Researcher: The site on this bacterial ArsR-family transcriptional regulator mixes greasy and aromatic side chains with charges of both signs. How does a minibinder cover the hydrophobic patches while accommodating the polar groups beside them?

The target is: MAQYSAQLDGVFVALADPTRRAVVRRLGRGPASVGDLAREFPITLPSFMKHVRTLEANGLIRTIKSGRVRTCVLNRERLALVDDWLAEQHRIWEERTDRLERFVTDPDEENPR

The starting binder, 71 residues long, is: MSRAERRRRERIAEIRELVEKIKAALAEAASPGKSPIERLEIDFEMEEYEREILEILAIMAEEEAEEEAEQ

Modelled complex:
């Protein structure tokens, strides 16, 4: 918890929405124009643009304009903060699961905390 | 078996089912090829299962206190 940065907080704000997670997942496969992305999602263009702006403001993507085309590119370094956080969470989950498994096996001897 | 014992066994069985879901989710999150987003979403699932377990444990504690007061 003391290891969290303002950058990681912004990442979690941006990724709280399932549409924004789907956009980031799609961009994991490679860059795409705003136009192509908008057609892949069943929402209005203004609503989609709000998501793009939120992702860019929190550093999850960059946009690059070349002529008429604006291309979204994933910021993999910012997304890597999530991987680091998840690695620590995995260890915590293993410890919790071991304790809970002992509890359901012998509930009179174990506190499931 | 008493009514209280039967109720307690049922709640432990509910917790056991949720523990199995968390174990399955942990294994899924560790599989090769999972993206950071997919792993995050699996973590969300595990957090939901944990909340359900905590609710069941709180109910069990309440029921045990009631049974002791009735003796």
């Amino acid at each position: 918890m003391a290891q969290y940065s303002a950058q990681l907080d912004g990442v979690f704000v941006a990724l709280a929405d399932p549409t924004r997670r789907a956009v980031v997942r799609r961009l994991g496969r490679g860059p795409a124009s705003v136009g192509d992305l908008a057609r892949e999602f069943p929402i209005t263009l203004p609503s989609f643009m709000k998501h793009v702006r939120t992702l860019e403001a929190n550093g999850l993507i960059r946009t690059i304009k070349s002529g008429r085309v604006r291309t979204c590119v994933l910021n993999r370094e910012r997304l890597a903060l999530v991987d680091d956080w998840l690695a620590e969470q995995h260890r915590i989950w293993e410890e919790r699961t071991d304790r809970l498994e002992r509890f359901v096996t012998d509930p009179d001897e174990e506190n499931p905390r | 078996m008493s009514r209280a014992e039967r109720r307690r066994r049922e709640r432990i069985a509910e917790i056991r089912e949720l523990v199995e879901k968390i174990k399955a989710a942990l294994a899924e999150a560790a599989s090769p090829g999972k993206s950071p987003i997919e792993r995050l979403e699996i973590d969300f699932e595990m957090e939901e299962y944990e909340r359900e377990i905590l609710e069941i444990l709180a109910i069990m504690a309440e029921e045990e206190a009631e049974e002791e007061a009735e003796q």

Modeller: It lays two helices against the site, and each mutant is compared with the incumbent, the best design so far. All structures and binding outcomes here are computed predictions, with no assay behind them.

Researcher: Binder I53, in the second helix, rests against target L100. Does I53M strengthen the binder's hold?

Modeller: No, predicted binding gets weaker. M53 still meets L100, but binder R8 loses its salt bridge to target D108. Flexible methionine may brace this spot less well than a branched side chain.

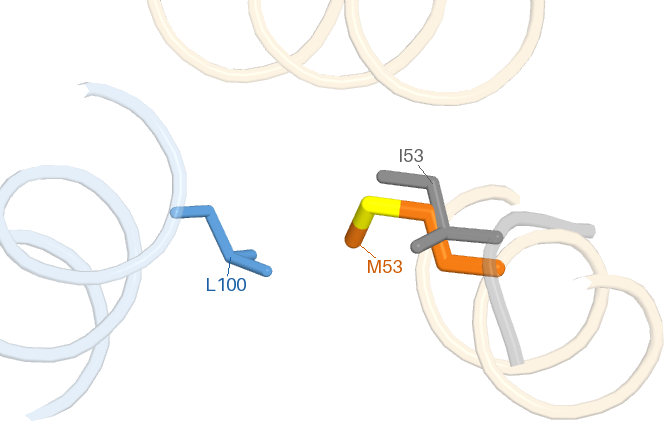
I53M beside target L100, with the old side chain gray, the new one orange and target residues blue. Only one of the repeated predictions is pictured each time, with dashes for its possible hydrogen bonds; the description keeps to bonds found in a majority of the models.

Researcher: Binder L40 sits among target F12, L15, V82 and L86, binder E41 pairs with target R21 and R25, and binder M46 touches target W93. Should I worry about L40V/E41K/M46L?

Modeller: Yes, binding is predicted to worsen greatly. No reliable bound arrangement emerges. Shrinking a hydrophobic anchor and facing arginines with lysine are both plausible causes, but the changes cannot be separated.

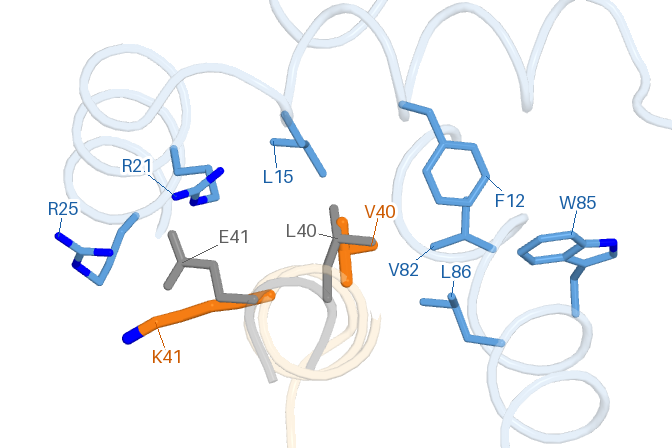
L40V and E41K with target residues including F12, L15, R21 and R25.

Researcher: Back at binder I53, against target L100, is I53V deleterious?

Modeller: No, it is predicted to be neutral, and the incumbent stays. Valine keeps the L100 contact. Like isoleucine, and unlike methionine, it branches at the beta carbon, so shape may matter more than length here.

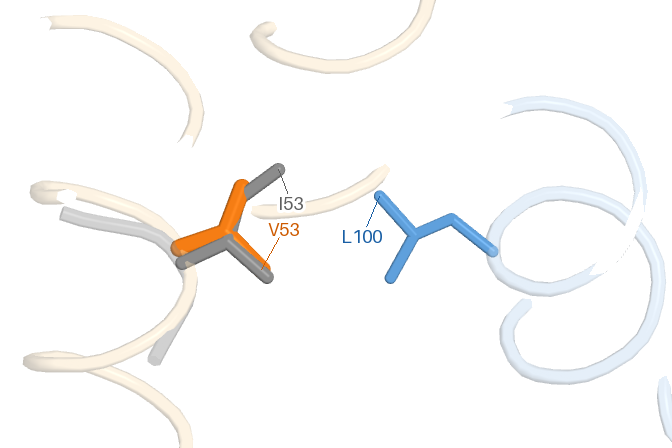
I53V beside target L100.

Researcher: In the first helix, binder I15 touches target V104. Where does I15L land relative to the incumbent?

Modeller: Far below it in predicted binding. Leucine reaches target F103 as well as V104, but contacts elsewhere disappear, including binder L40 with target V82 and the salt bridge from binder R8. Moving the branch point may shift how the whole binder sits.

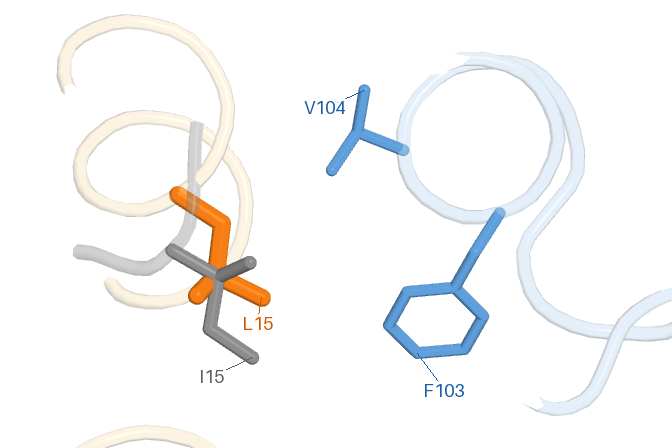
I15L with target F103 and V104.

Researcher: Binder L40 occupies that hydrophobic cluster, while binder F44 and L57 lie against target R21 and F103, respectively. Does L40F/F44V/L57I tighten the hold?

Modeller: No, modelled binding weakens. F40 keeps target F12, L15 and V82 and trades L86 for R21, while V44 and I57 make no lasting contact. Either the larger ring or the lost packing could be responsible.

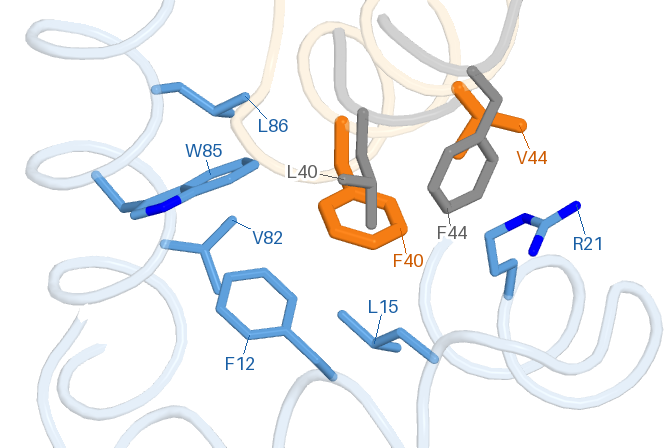
L40F and F44V with target residues including F12, L15, R21 and V82.

Researcher: Binder L26, in the first helix, leans on target H90 and W93. Should I worry about L26M?

Modeller: No, it is expected to enhance binding, and this mutant becomes the incumbent. M26 keeps target W93 and exchanges H90 for E94, while target T97 now meets binder I22 instead of K23. The unbranched chain may settle more easily along the target helix.

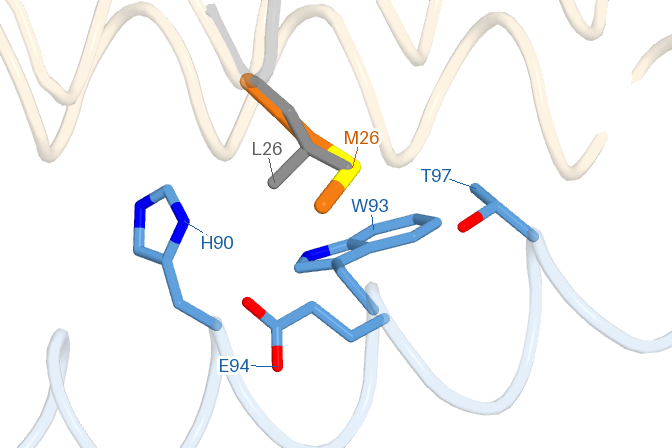
L26M with target H90, W93, E94 and T97.

Researcher: With M26 carried forward, is I15T deleterious at the binder's contact with target V104?

Modeller: Yes, it is predicted to be. T15 touches target L100 and V104, but binder D43 loses its hydrogen bond to target W93. Threonine keeps beta branching and leucine keeps hydrophobicity, so their results suggest that this position needs both.

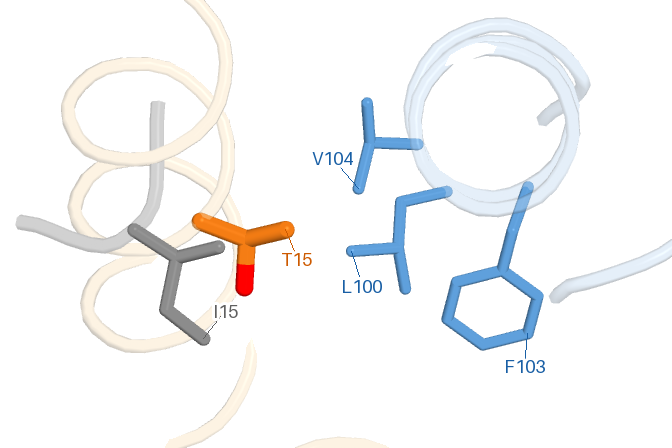
I15T with target L100, F103 and V104.

Researcher: In this incumbent, binder R8 only grazes target F103, P107 and E110. Where does R8V land?

Modeller: Far below the incumbent, by prediction. V8 has no persistent target contact, and losing such light contacts hardly explains the drop. Valine's poor helix propensity or the missing positive charge might contribute.

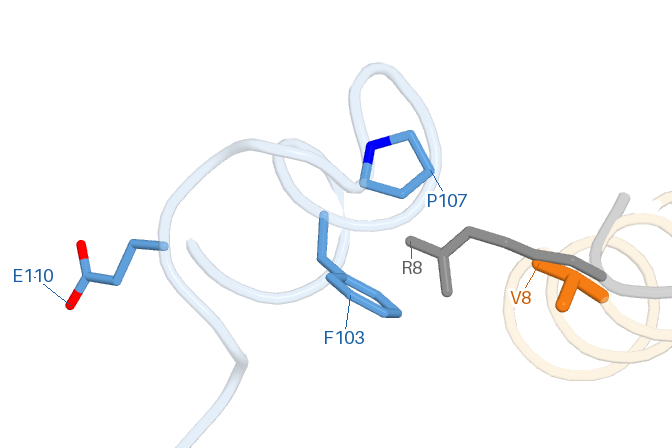
R8V with target F103, P107 and E110.

Researcher: Binder R16 lies against target V104 and hydrogen-bonds to its backbone. Does R16I strengthen binding?

Modeller: No, computed binding gets much weaker. I16 still touches V104 but loses the hydrogen bond, and binder I12 and L57 let go of target P107 and F103, respectively. A bulky beta-branched residue may disturb packing at this end.

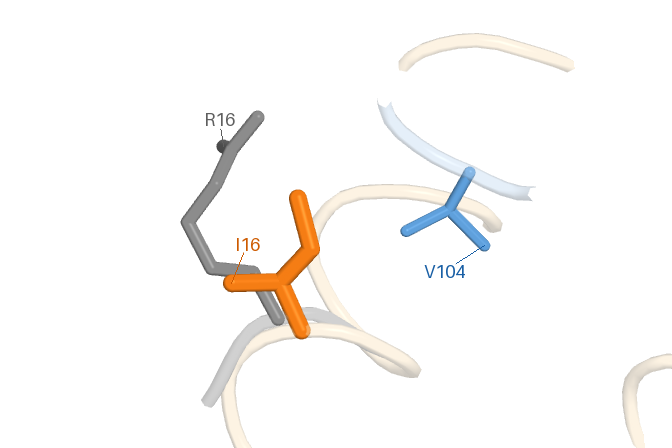
R16I beside target V104.

Researcher: In the second helix, binder I37 contacts target L15, R21 and V24. Binder E38 brushes target R25, and binder E64 has no regular partner. Is I37V/E38K/E64L cause for concern?

Modeller: Yes, binding is predicted to worsen sharply. V37 no longer reaches target L15, neither K38 nor L64 engages the target, and binder F44 loses target R21. Reduced hydrophobic coverage or a positive charge near the arginines could explain it, though neither is isolated.

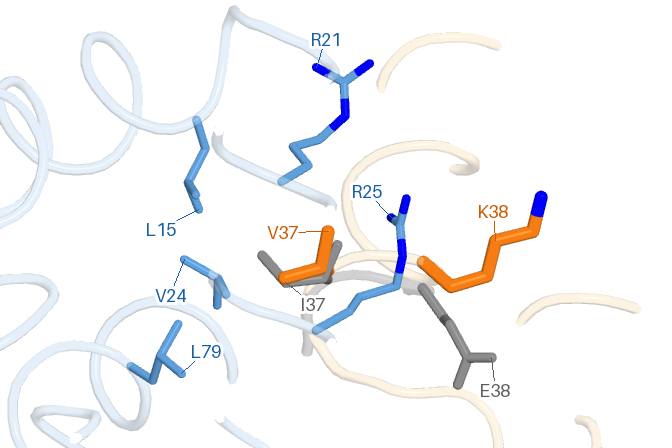
I37V and E38K with target L15, R21, V24, R25 and L79.

Researcher: Binder D43 touches target L86 and hydrogen-bonds to target W93. Is D43K deleterious?

Modeller: Yes, severely so in the prediction. Lysine lies along target W85, L86 and Q89, but the hydrogen bond is gone. Tryptophan's ring NH is a donor, so the likely problem is that lysine's side chain offers no acceptor.

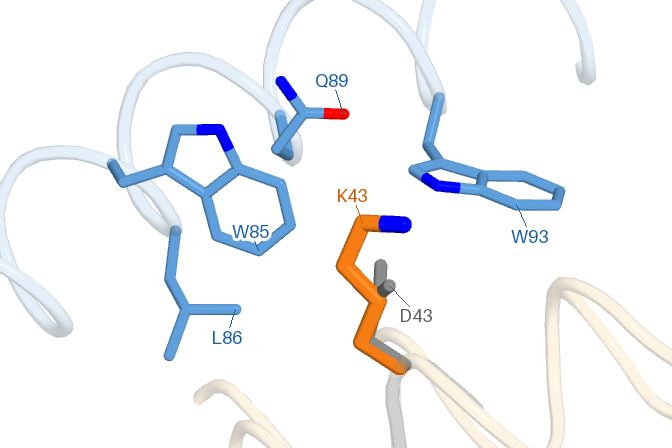
D43K with target W85, L86, Q89 and W93.

Researcher: Binder P36, early in the second helix, rests on target L79 and D83. Where does P36T land?

Modeller: Above the incumbent in predicted binding, so it takes over. T36 keeps those contacts, adds target V82 and hydrogen-bonds to D83. Threonine's methyl and hydroxyl groups probably suit this partly greasy, partly acidic patch.

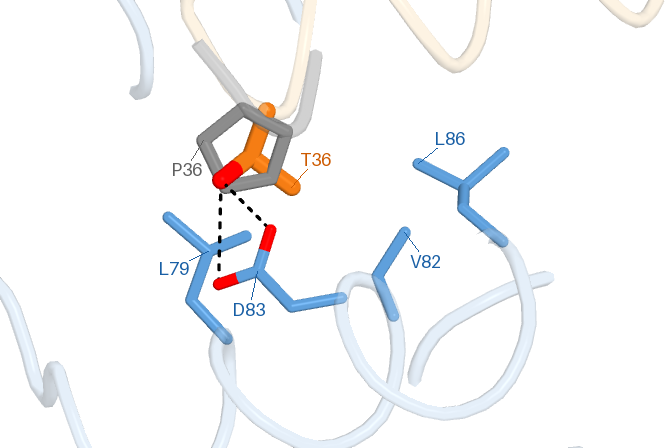
P36T with target L79, V82, D83 and L86.

Researcher: The binder now carries M26 and T36. Its I12 touches target V104 and P107, its F44 meets target R21, and its E50 contacts target W93 and salt-bridges to R96. Does I12K/F44M/E50Y strengthen the hold?

Modeller: Yes, predicted binding strengthens, and all three changes join the incumbent. K12 hydrogen-bonds to the backbone of target F103 and D106, M44 keeps target R21, and Y50 spreads across target W93, R96 and L100. Binder E47 takes over the R96 salt bridge, and binder M60 reaches target F103. Backbone bonding and aromatic coverage may both help, but no change can be credited alone.

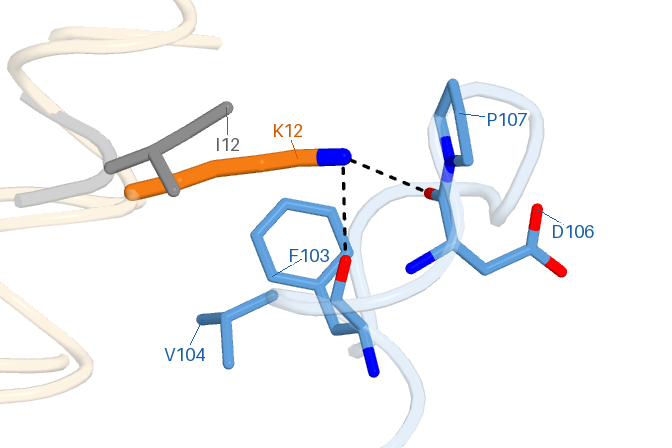
I12K with target F103, V104, D106 and P107.

Researcher: Binder R16 still bonds to target V104's backbone, and binder A30 has no stable contact. Binder D43 touches target W85 and L86 and bonds to W93. Should I worry about R16A/A30M/D43N?

Modeller: No, it seems to leave predicted binding alone, so the incumbent stays. N43 preserves aspartate's contacts, M30 reaches target H90, and A16 touches V104 without the hydrogen bond. Losing that bond may therefore not be the whole problem with R16I, although the other changes could be masking a cost.

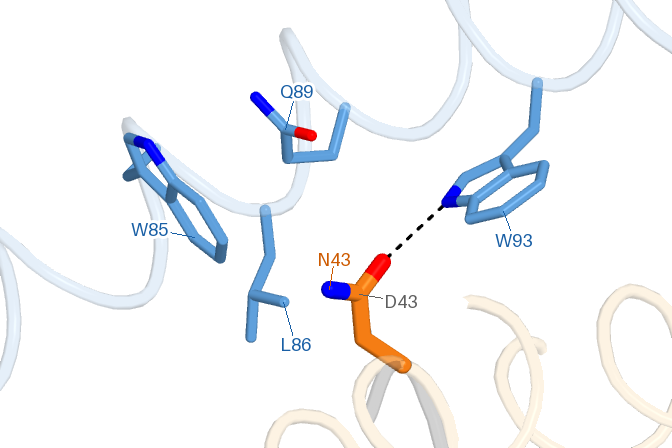
D43N with target W85, L86, Q89 and W93.

Researcher: Binder E20 sits near the like charge of target E101. Binder D43 bonds to target W93, while binder E47 touches that ring and pairs with target R96. Is E20D/D43Q/E47K deleterious?

Modeller: No, it is computed to be neutral, and is not carried forward. D20 remains near E101, and K47 loses the salt bridge and only skims W93. Q43 hydrogen-bonds to target Q89 and W93, again consistent with needing an acceptor there. Gains and losses may cancel.

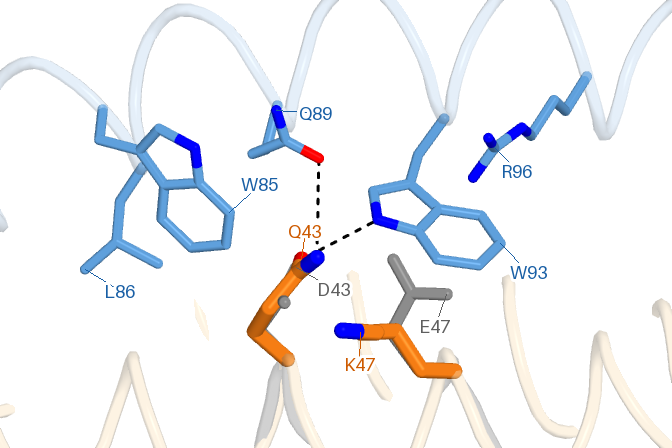
D43Q and E47K with target W85, L86, Q89, W93 and R96.

Researcher: Binder T36 meets target L79, V82 and D83, and binder R39 pairs with D83 and touches target L86. Binder Y50 covers target W93, R96 and L100. Where does T36N/R39H/Y50K land?

Modeller: Far below the incumbent in modelled binding. N36 still bonds to D83 but loses V82, H39 gives up the salt bridge, and K50 loses L100 while bringing positive charge near R96. Binder D43 also loses its bond to W93. Any of these could contribute.

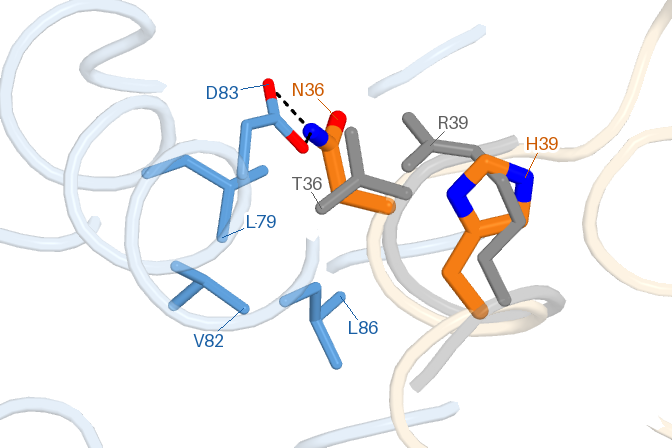
T36N and R39H with target L79, V82, D83 and L86.

Researcher: Which design comes out best overall?

Modeller: The one carrying I12K/L26M/P36T/F44M/E50Y, which is predicted to bind far better than the start and has a confidently modelled interface.

Its sequence is: MSRAERRRRERKAEIRELVEKIKAAMAEAASPGKSTIERLEIDMEMEEYYREILEILAIMAEEEAEEEAEQ

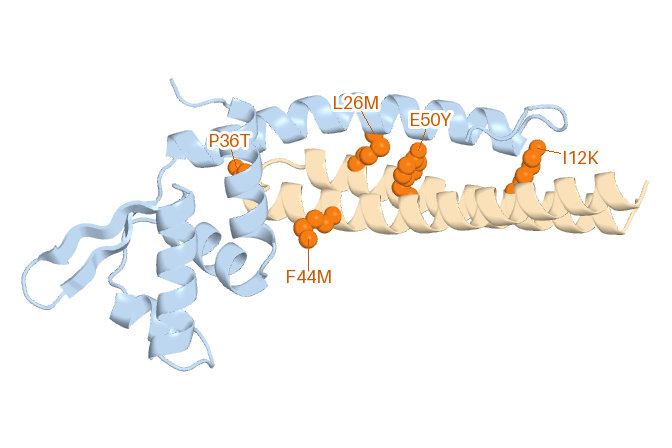
The final complex, with the target pale blue, the binder pale orange and side chains that differ from the start as orange spheres.

Researcher: So what does this target want from a binder?

Modeller: Along the binder's first helix, the predictions favor isoleucine at 15 against target V104 and methionine at 26 beside target W93. In the second helix, they favor threonine at 36 bonding to target D83, a hydrogen-bond acceptor at 43 for W93, and a beta-branched hydrophobe at 53 against target L100.

Evidence from grouped changes is less certain. It supports binder I37 and L40 on the hydrophobic patch around target L15, with binder R39 and E41 opposite target D83 and R21, respectively. It also supports binder K12 reaching the target backbone, together with binder M44 at target R21 and binder Y50 over target W93 and R96.

The predictions disfavor valine at binder position 8, leucine or threonine at 15, isoleucine at 16, lysine at 43 and methionine at 53. Lysines near the target's arginines also deserve caution, although the mutant containing E47K is tolerated.